# Side-chain swaps in a minibinder against a DUF6932 family protein

The target is a DUF6932 family protein from Methylobacteriaceae: MLAIAQRFGTSIERKAILNGLLDYRHELRARGLGNGFQWIDGSFIENVELNRGRPPADIDIVTVVRRPGGMSADDFGNFIDNNLDIIDPSIIKRQYKVDGYFIDLDADAEIVALDAVYWSGLFSHQRVTSLWKGMLSVSLESDDEEARNHLAEGQNNAQAA

The starting minibinder is: SKKRSFIRLKIKLFILYARYAGSDDWDEFIEEFEDIFEEFIEELSEEDREQFEELMEETIKLFEEYKEEGLSIKEAFSLVILLLNVAFSRL

All structures and outcomes described here come from computation rather than experiment.

(1) Engineered into the starting design, which serves as the first reference, I11V, L79P, N85E and V86N greatly loosen predicted binding. The variant has no reliable modelled complex, so the causes can only be inferred. P79 may distort binder helix 4, E85 brings an acid to the former hydrogen bond with target D115, and N86 puts a polar group where valine met target F76.

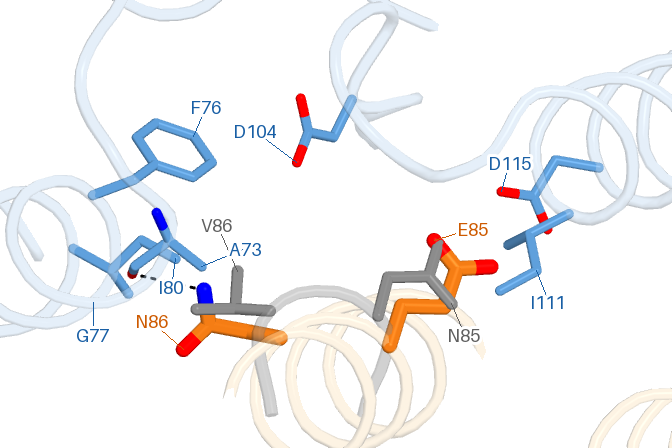
Binder swaps V86N and N85E near target F76, I111 and D115, with old side chains gray, new ones orange and target residues blue. Here and below, any dashes link polar atoms that lie close in one sampled model; the text follows the consensus of the predictions, so the two can differ.

(2) Per the model, K3N with R4Y probably impairs recognition severely. In the reference, both of these helix 1 residues form salt bridges with target E110, and K3 also pairs with target D108. Removing the positive charges that face this acidic patch plausibly explains why no dependable placement emerges.

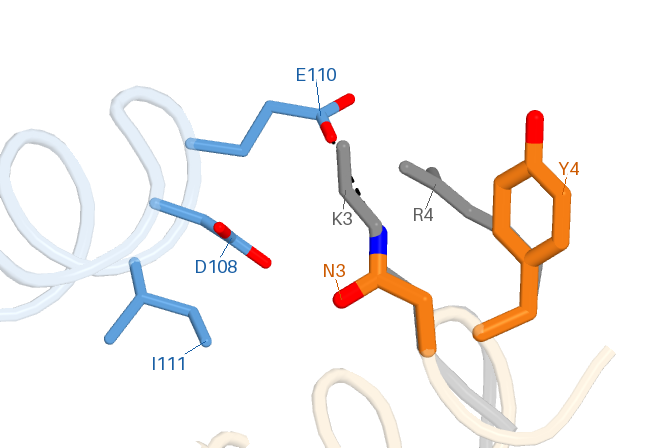
Binder swaps K3N and R4Y beside target D108, E110 and I111.

(3) The predicted outcome of K74R and E75D is a large improvement, and the variant becomes the reference. On helix 4, R74 keeps the lysine's salt bridge to target D60 and its hydrogen bond to target Y101. D75 still rests against target P89 but adds a salt bridge to target K93 and a hydrogen bond to target Y101. The shorter acid seems to position its charge better, although neither swap is tested alone.

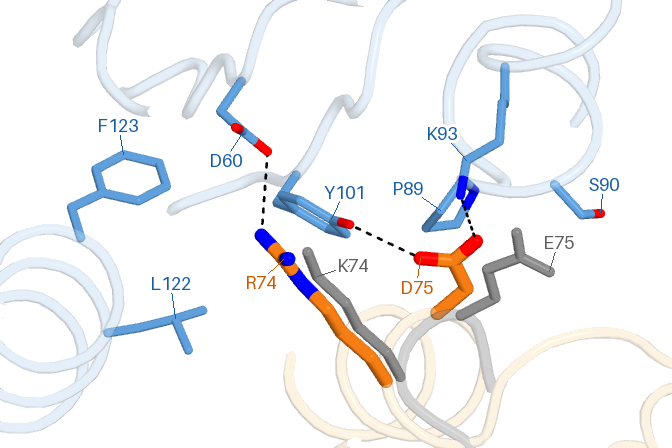
Binder swaps K74R and E75D among target D60, P89, K93 and Y101.

(4) The mutant carrying I7L, A21E and R90A is classified by the model as affinity-enhancing, and all three swaps are kept. L7 on helix 1 reaches target I111 as well as E110, while the loop residue E21 gains a salt bridge to target R127. A90 on helix 4 gives up the arginine's salt bridge to target D74, so that pairing appears dispensable in this combination.

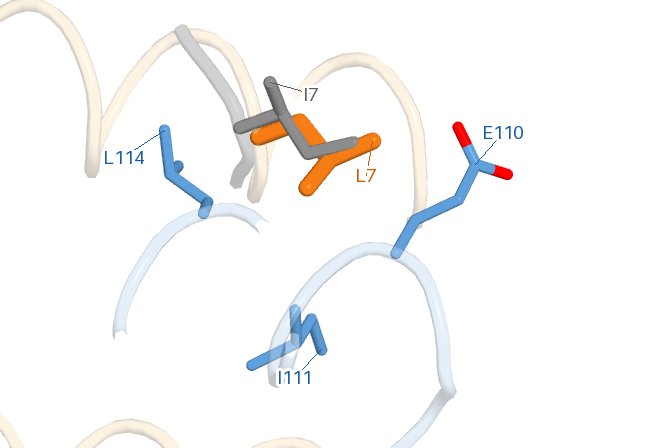
Binder swap I7L beside target E110, I111 and L114.

(5) The combination of K3Y, Y17F, N85S and V86P is a large predicted loss for binding, and it yields no trustworthy complex. Y3 cannot reproduce the lysine's salt bridges to target D108 and E110, and S85 may be too short to reach target D115. Proline, which lacks a backbone amide hydrogen, could also disrupt helix 4 where it meets target F76.

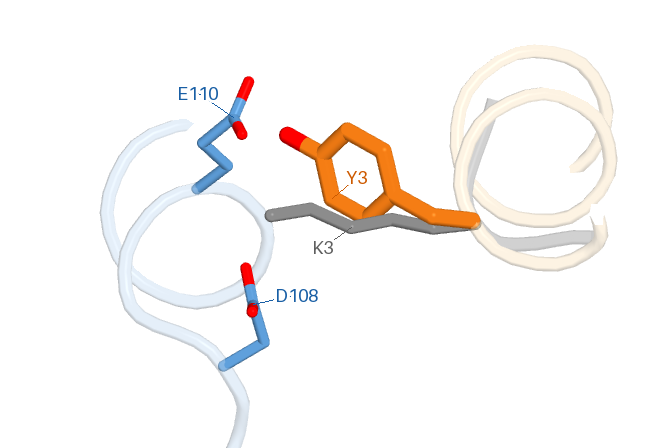
Binder swap K3Y near target D108 and E110, with the variant superimposed on the earlier design's pose.

(6) Introduced into the reference, N85E and S89A loosen predicted binding. Both remove hydrogen bonds made by helix 4. E85 still contacts target I111, but it sets a negative charge close to target D115, the asparagine's former partner. A89 lacks the hydroxyl with which serine could bond to target R67. Either change could account for the decline.

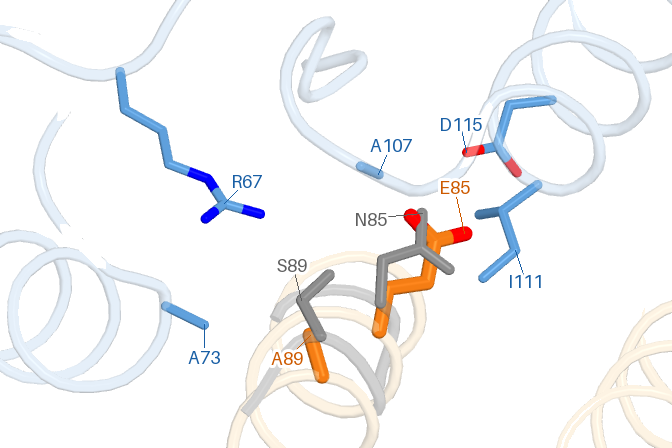
Binder swaps N85E and S89A with target R67, A73, I111 and D115.

(7) According to the model, F6Y, I11Q and T59L probably impair recognition greatly, leaving the binder's position unresolved. In the reference, F6 and I11 on helix 1 lie against target I111 and L114 respectively, whereas T59 on helix 3 has no lasting contact. Added polarity may suit this hydrophobic patch poorly, because buried polar groups must shed their water.

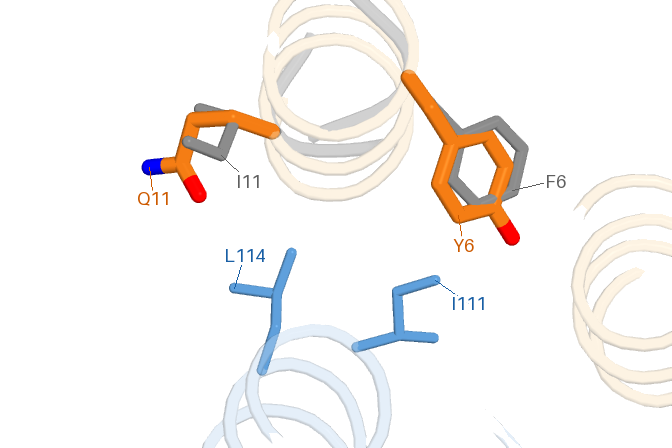
Binder swaps I11Q and F6Y near target I111 and L114, with the variant overlaid on the earlier design's pose.

(8) The computed outcome of F6L, K10F and D75V is a large loss of engagement, with no credible bound arrangement. Valine cannot keep the polar links from binder D75 to target K93 and Y101. On helix 1, F10 cannot form the lysine's salt bridge to target D115, and L6 offers target I111 a smaller surface. These possible costs cannot be separated.

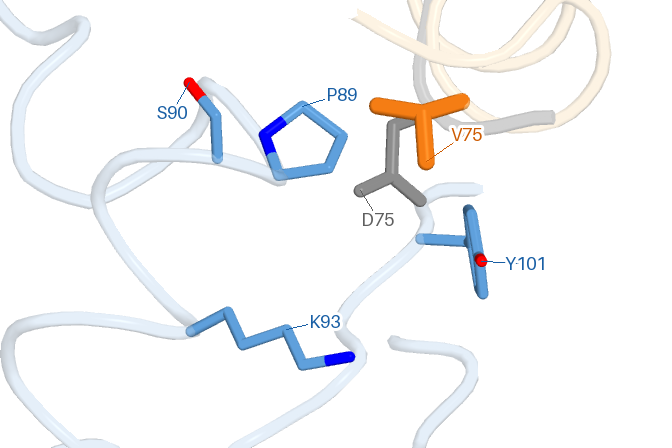
Binder swap D75V among target P89, S90, K93 and Y101.

(9) The F14I, E21A and A90I mutant is predicted to be strongly affinity-reducing, and its docking is uncertain. In the reference, the ring of binder F14 spans target L114 and Y118, a surface that the smaller, branched isoleucine may cover poorly. A21 also removes the charge that paired with target R127, while I90 adds bulk near target A73 and D74.

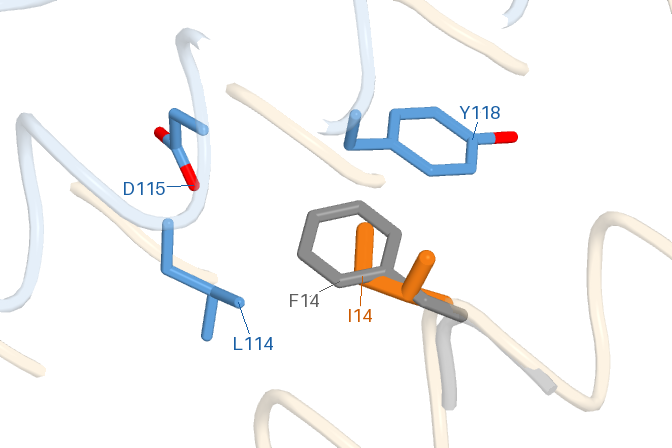
Binder swap F14I near target L114, D115 and Y118, with the variant placed in the earlier design's pose.

(10) Together, E21L, Y66D, N85W and V86Y are a large loss for modelled binding, again without a reliable complex. The aromatic replacements on helix 4 may crowd target I111, D115 and F76, where compact residues sat. On helix 3, D66 replaces a tyrosine that hydrogen-bonds to target D88 and S90, and its charge might repel the former.

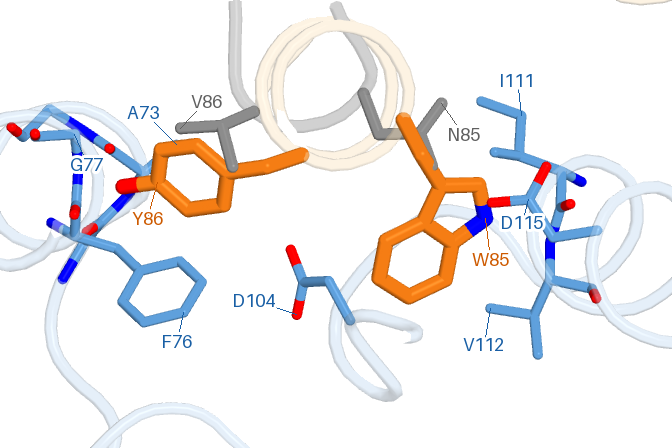
Binder swaps N85W and V86Y near target F76, I111 and D115, with the variant fitted onto the earlier design's pose.

(11) Built into the reference, Y66A, I81N and S89L loosen predicted binding sharply. A66 loses the tyrosine's bonds to target D88 and S90. N81 gains a hydrogen bond to target D115, and L89 trades the bond to target R67 for packing against target A107, D108 and I111. Elsewhere, binder K3 and F88 lose their packing on target E110 and I111 respectively, which suggests that the new contacts displace established ones.

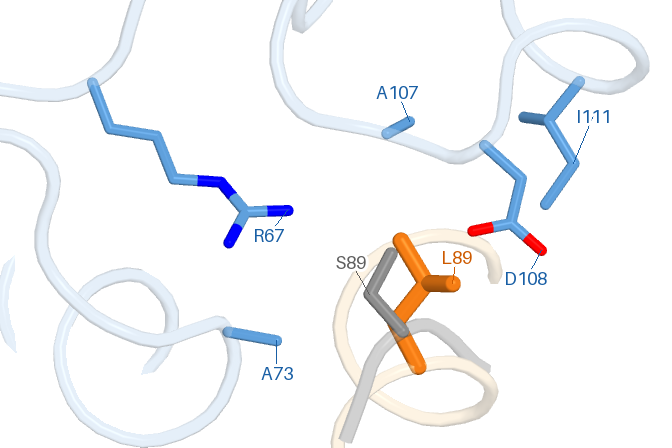
Binder swap S89L among target R67, A107, D108 and I111.

(12) Per the model, F77Y with L79F probably impairs recognition. On helix 4, Y77 only grazes target Y118, as the phenylalanine did, while F79 extends beyond target D88 and P89 to target I80, L84 and I87. However, binder I11 and F14 lose contact with target L114, and binder Y66 loses its bond to target S90. The larger residue at 79 may shift the binder at the expense of helix 1.

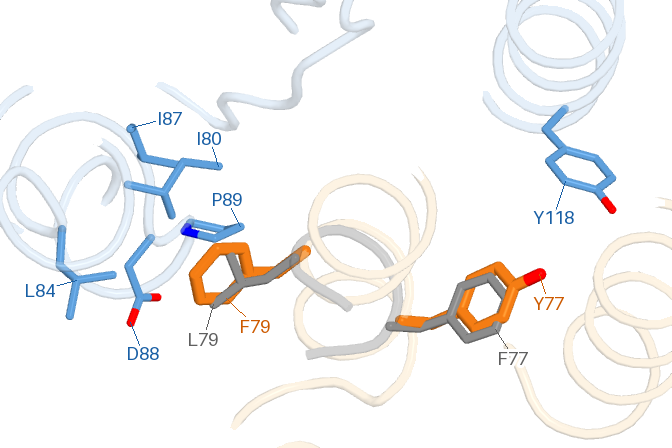
Binder swaps L79F and F77Y with target I80, L84, I87, P89 and Y118.

(13) The predicted outcome of K10L, Y17Q, S45N and E65D is an improvement, and this variant becomes the reference. L10 gives up the salt bridge to target D115 but touches target I111 as well as L114, which plausibly suits this hydrophobic stretch. Q17 replaces packing on target Y118 with a hydrogen bond to it. Binder R74 and F77 gain packing on target L122 and Y118 respectively, although binder Y66 and R74 lose hydrogen bonds to target S90 and Y101. N45 and D65 make no persistent target contact, and no single swap can be credited.

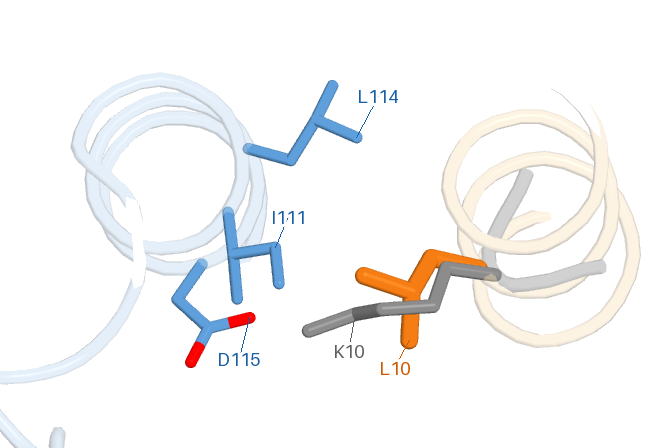
Binder swap K10L beside target I111, L114 and D115.

(14) The mutant with F14Q, A18I and S78A is classified as about neutral for predicted affinity, and the reference stands. Q14 keeps contact with target Y118 and hydrogen-bonds to the backbone of target L114. One helical turn along, I18 newly meets target Y118, perhaps compensating for the lost ring. A78 lies against target Y101 and W119 just as serine did, so the hydroxyl seems inessential.

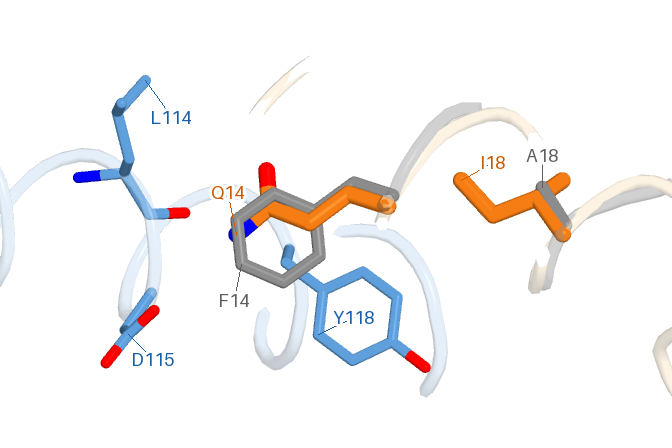
Binder swaps F14Q and A18I beside target L114, D115 and Y118.

(15) The set I11Q, F14Q and Q51A is a large predicted loss for binding, with no well-defined complex. Both helix 1 swaps replace hydrophobic partners of target L114, whereas Q51 on helix 3 had no stable target contact. Because F14Q is tolerated in trial 14 and I11Q also accompanies the loss in trial 7, I11Q is the likelier cause, though it is never isolated.

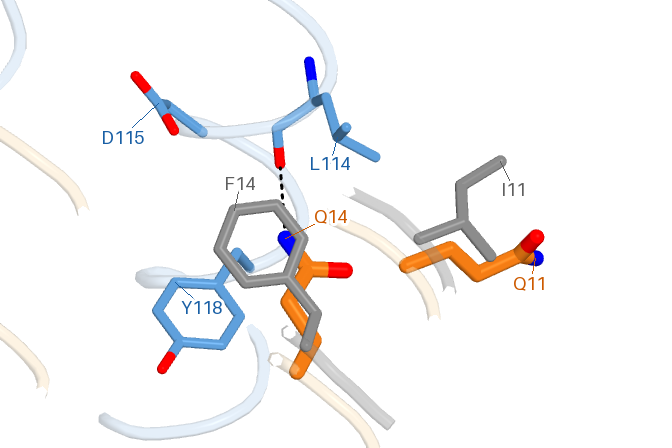
Binder swaps F14Q and I11Q with target L114, D115 and Y118.

(16) Engineered into the reference, F14Q, Q17F, E21K and D65E loosen predicted binding. Q14 again bonds to the backbone of target L114, but F17 loses the glutamine's hydrogen bond to target Y118 and finds no substitute. K21 touches target L122 as glutamate did, and E65 remains without a target partner. A weaker hold around target Y118 may outweigh the restored bond between binder R74 and target Y101.

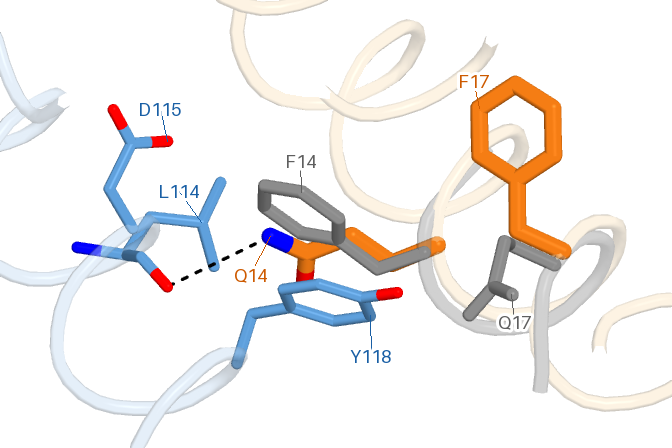
Binder swaps F14Q and Q17F near target L114, D115 and Y118.

(17) In the model, F6Y, L7V and N85L probably impair recognition severely. Y6 and L85 both keep contact with target I111, but leucine cannot make the asparagine's hydrogen bond to target D115. The shorter V7 retains target E110 while losing target I111 and L114. Binder K3, L10 and Q17 also shed contacts, consistent with a loosening along helix 1.

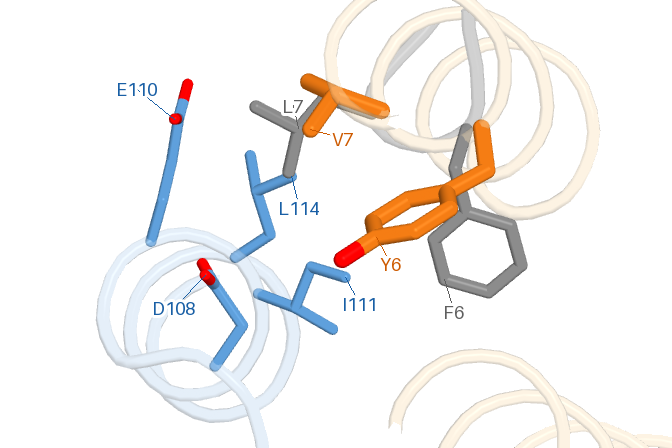
Binder swaps L7V and F6Y among target D108, E110, I111 and L114.

(18) The computed outcome of L83V, V86M and S89Y is a large loss of engagement. On helix 4, V83 no longer reaches target I80, while M86 spreads from target F76 to target A73, G77 and I80. Y89 exchanges the bond to target R67 for bonds to the backbone of target D106 and D108. Meanwhile, binder K3, L7 and Y66 each lose an interaction, so added bulk may unseat other parts of the interface, as in trial 11.

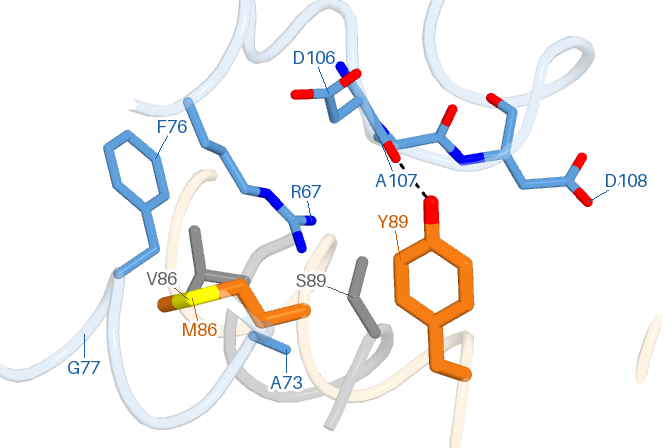
Binder swaps V86M and S89Y with target R67, F76, D106 and D108.

The best design overall comes from trial 13. It carries I7L, K10L, Y17Q, A21E, S45N, E65D, K74R, E75D and R90A, has a confidently modelled interface, and is predicted to bind far better than the start.

Its sequence is: SKKRSFLRLLIKLFILQARYEGSDDWDEFIEEFEDIFEEFIEELNEEDREQFEELMEETIKLFEDYKEEGLSIRDAFSLVILLLNVAFSAL

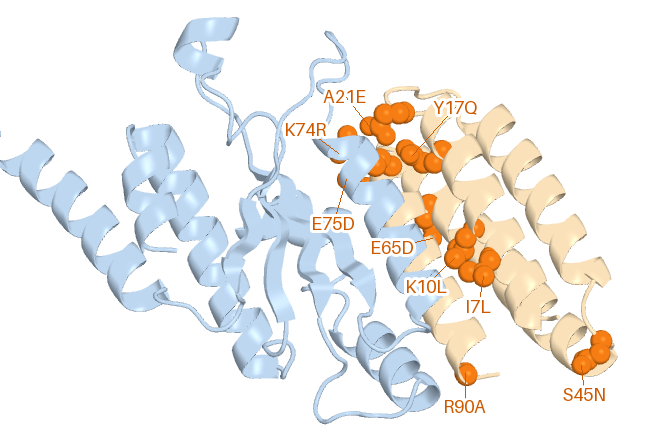
The final complex, with the target pale blue, the binder pale orange and side chains that differ from the start as orange spheres.

The predictions favor a binder that engages this target mainly through helices 1 and 4, although each positional preference is inferred from grouped swaps. Helix 1 does best with hydrophobic F6, L7, L10 and I11 over target I111 and L114, and with a positive charge at position 3 facing target D108 and E110. Target Y118 is well served by packing from binder F14 and a hydrogen bond from binder Q17. In the adjoining loop, E21 ends up against target L122 without its earlier salt bridge, so the value of its charge is uncertain.

On helix 4, the predictions favor R74 opposite target D60 and the short acid D75 opposite target K93 and Y101, despite the nearby like charge of target D99. Serine or alanine fits at position 78, and binder L79, L82, L83 and V86 supply moderately sized nonpolar groups for target P89, F102, I80 and F76. Compact, neutral hydrogen-bonding residues are preferred at 85 and 89, facing target D115 and R67, while Y66 on helix 3 bonds to target D88. The changes to avoid are proline within helix 4, a polar residue at 11, an acid at 85, and extra bulk at 79, 86 or 89, where local contacts gained repeatedly coincide with losses elsewhere and weaker predicted binding.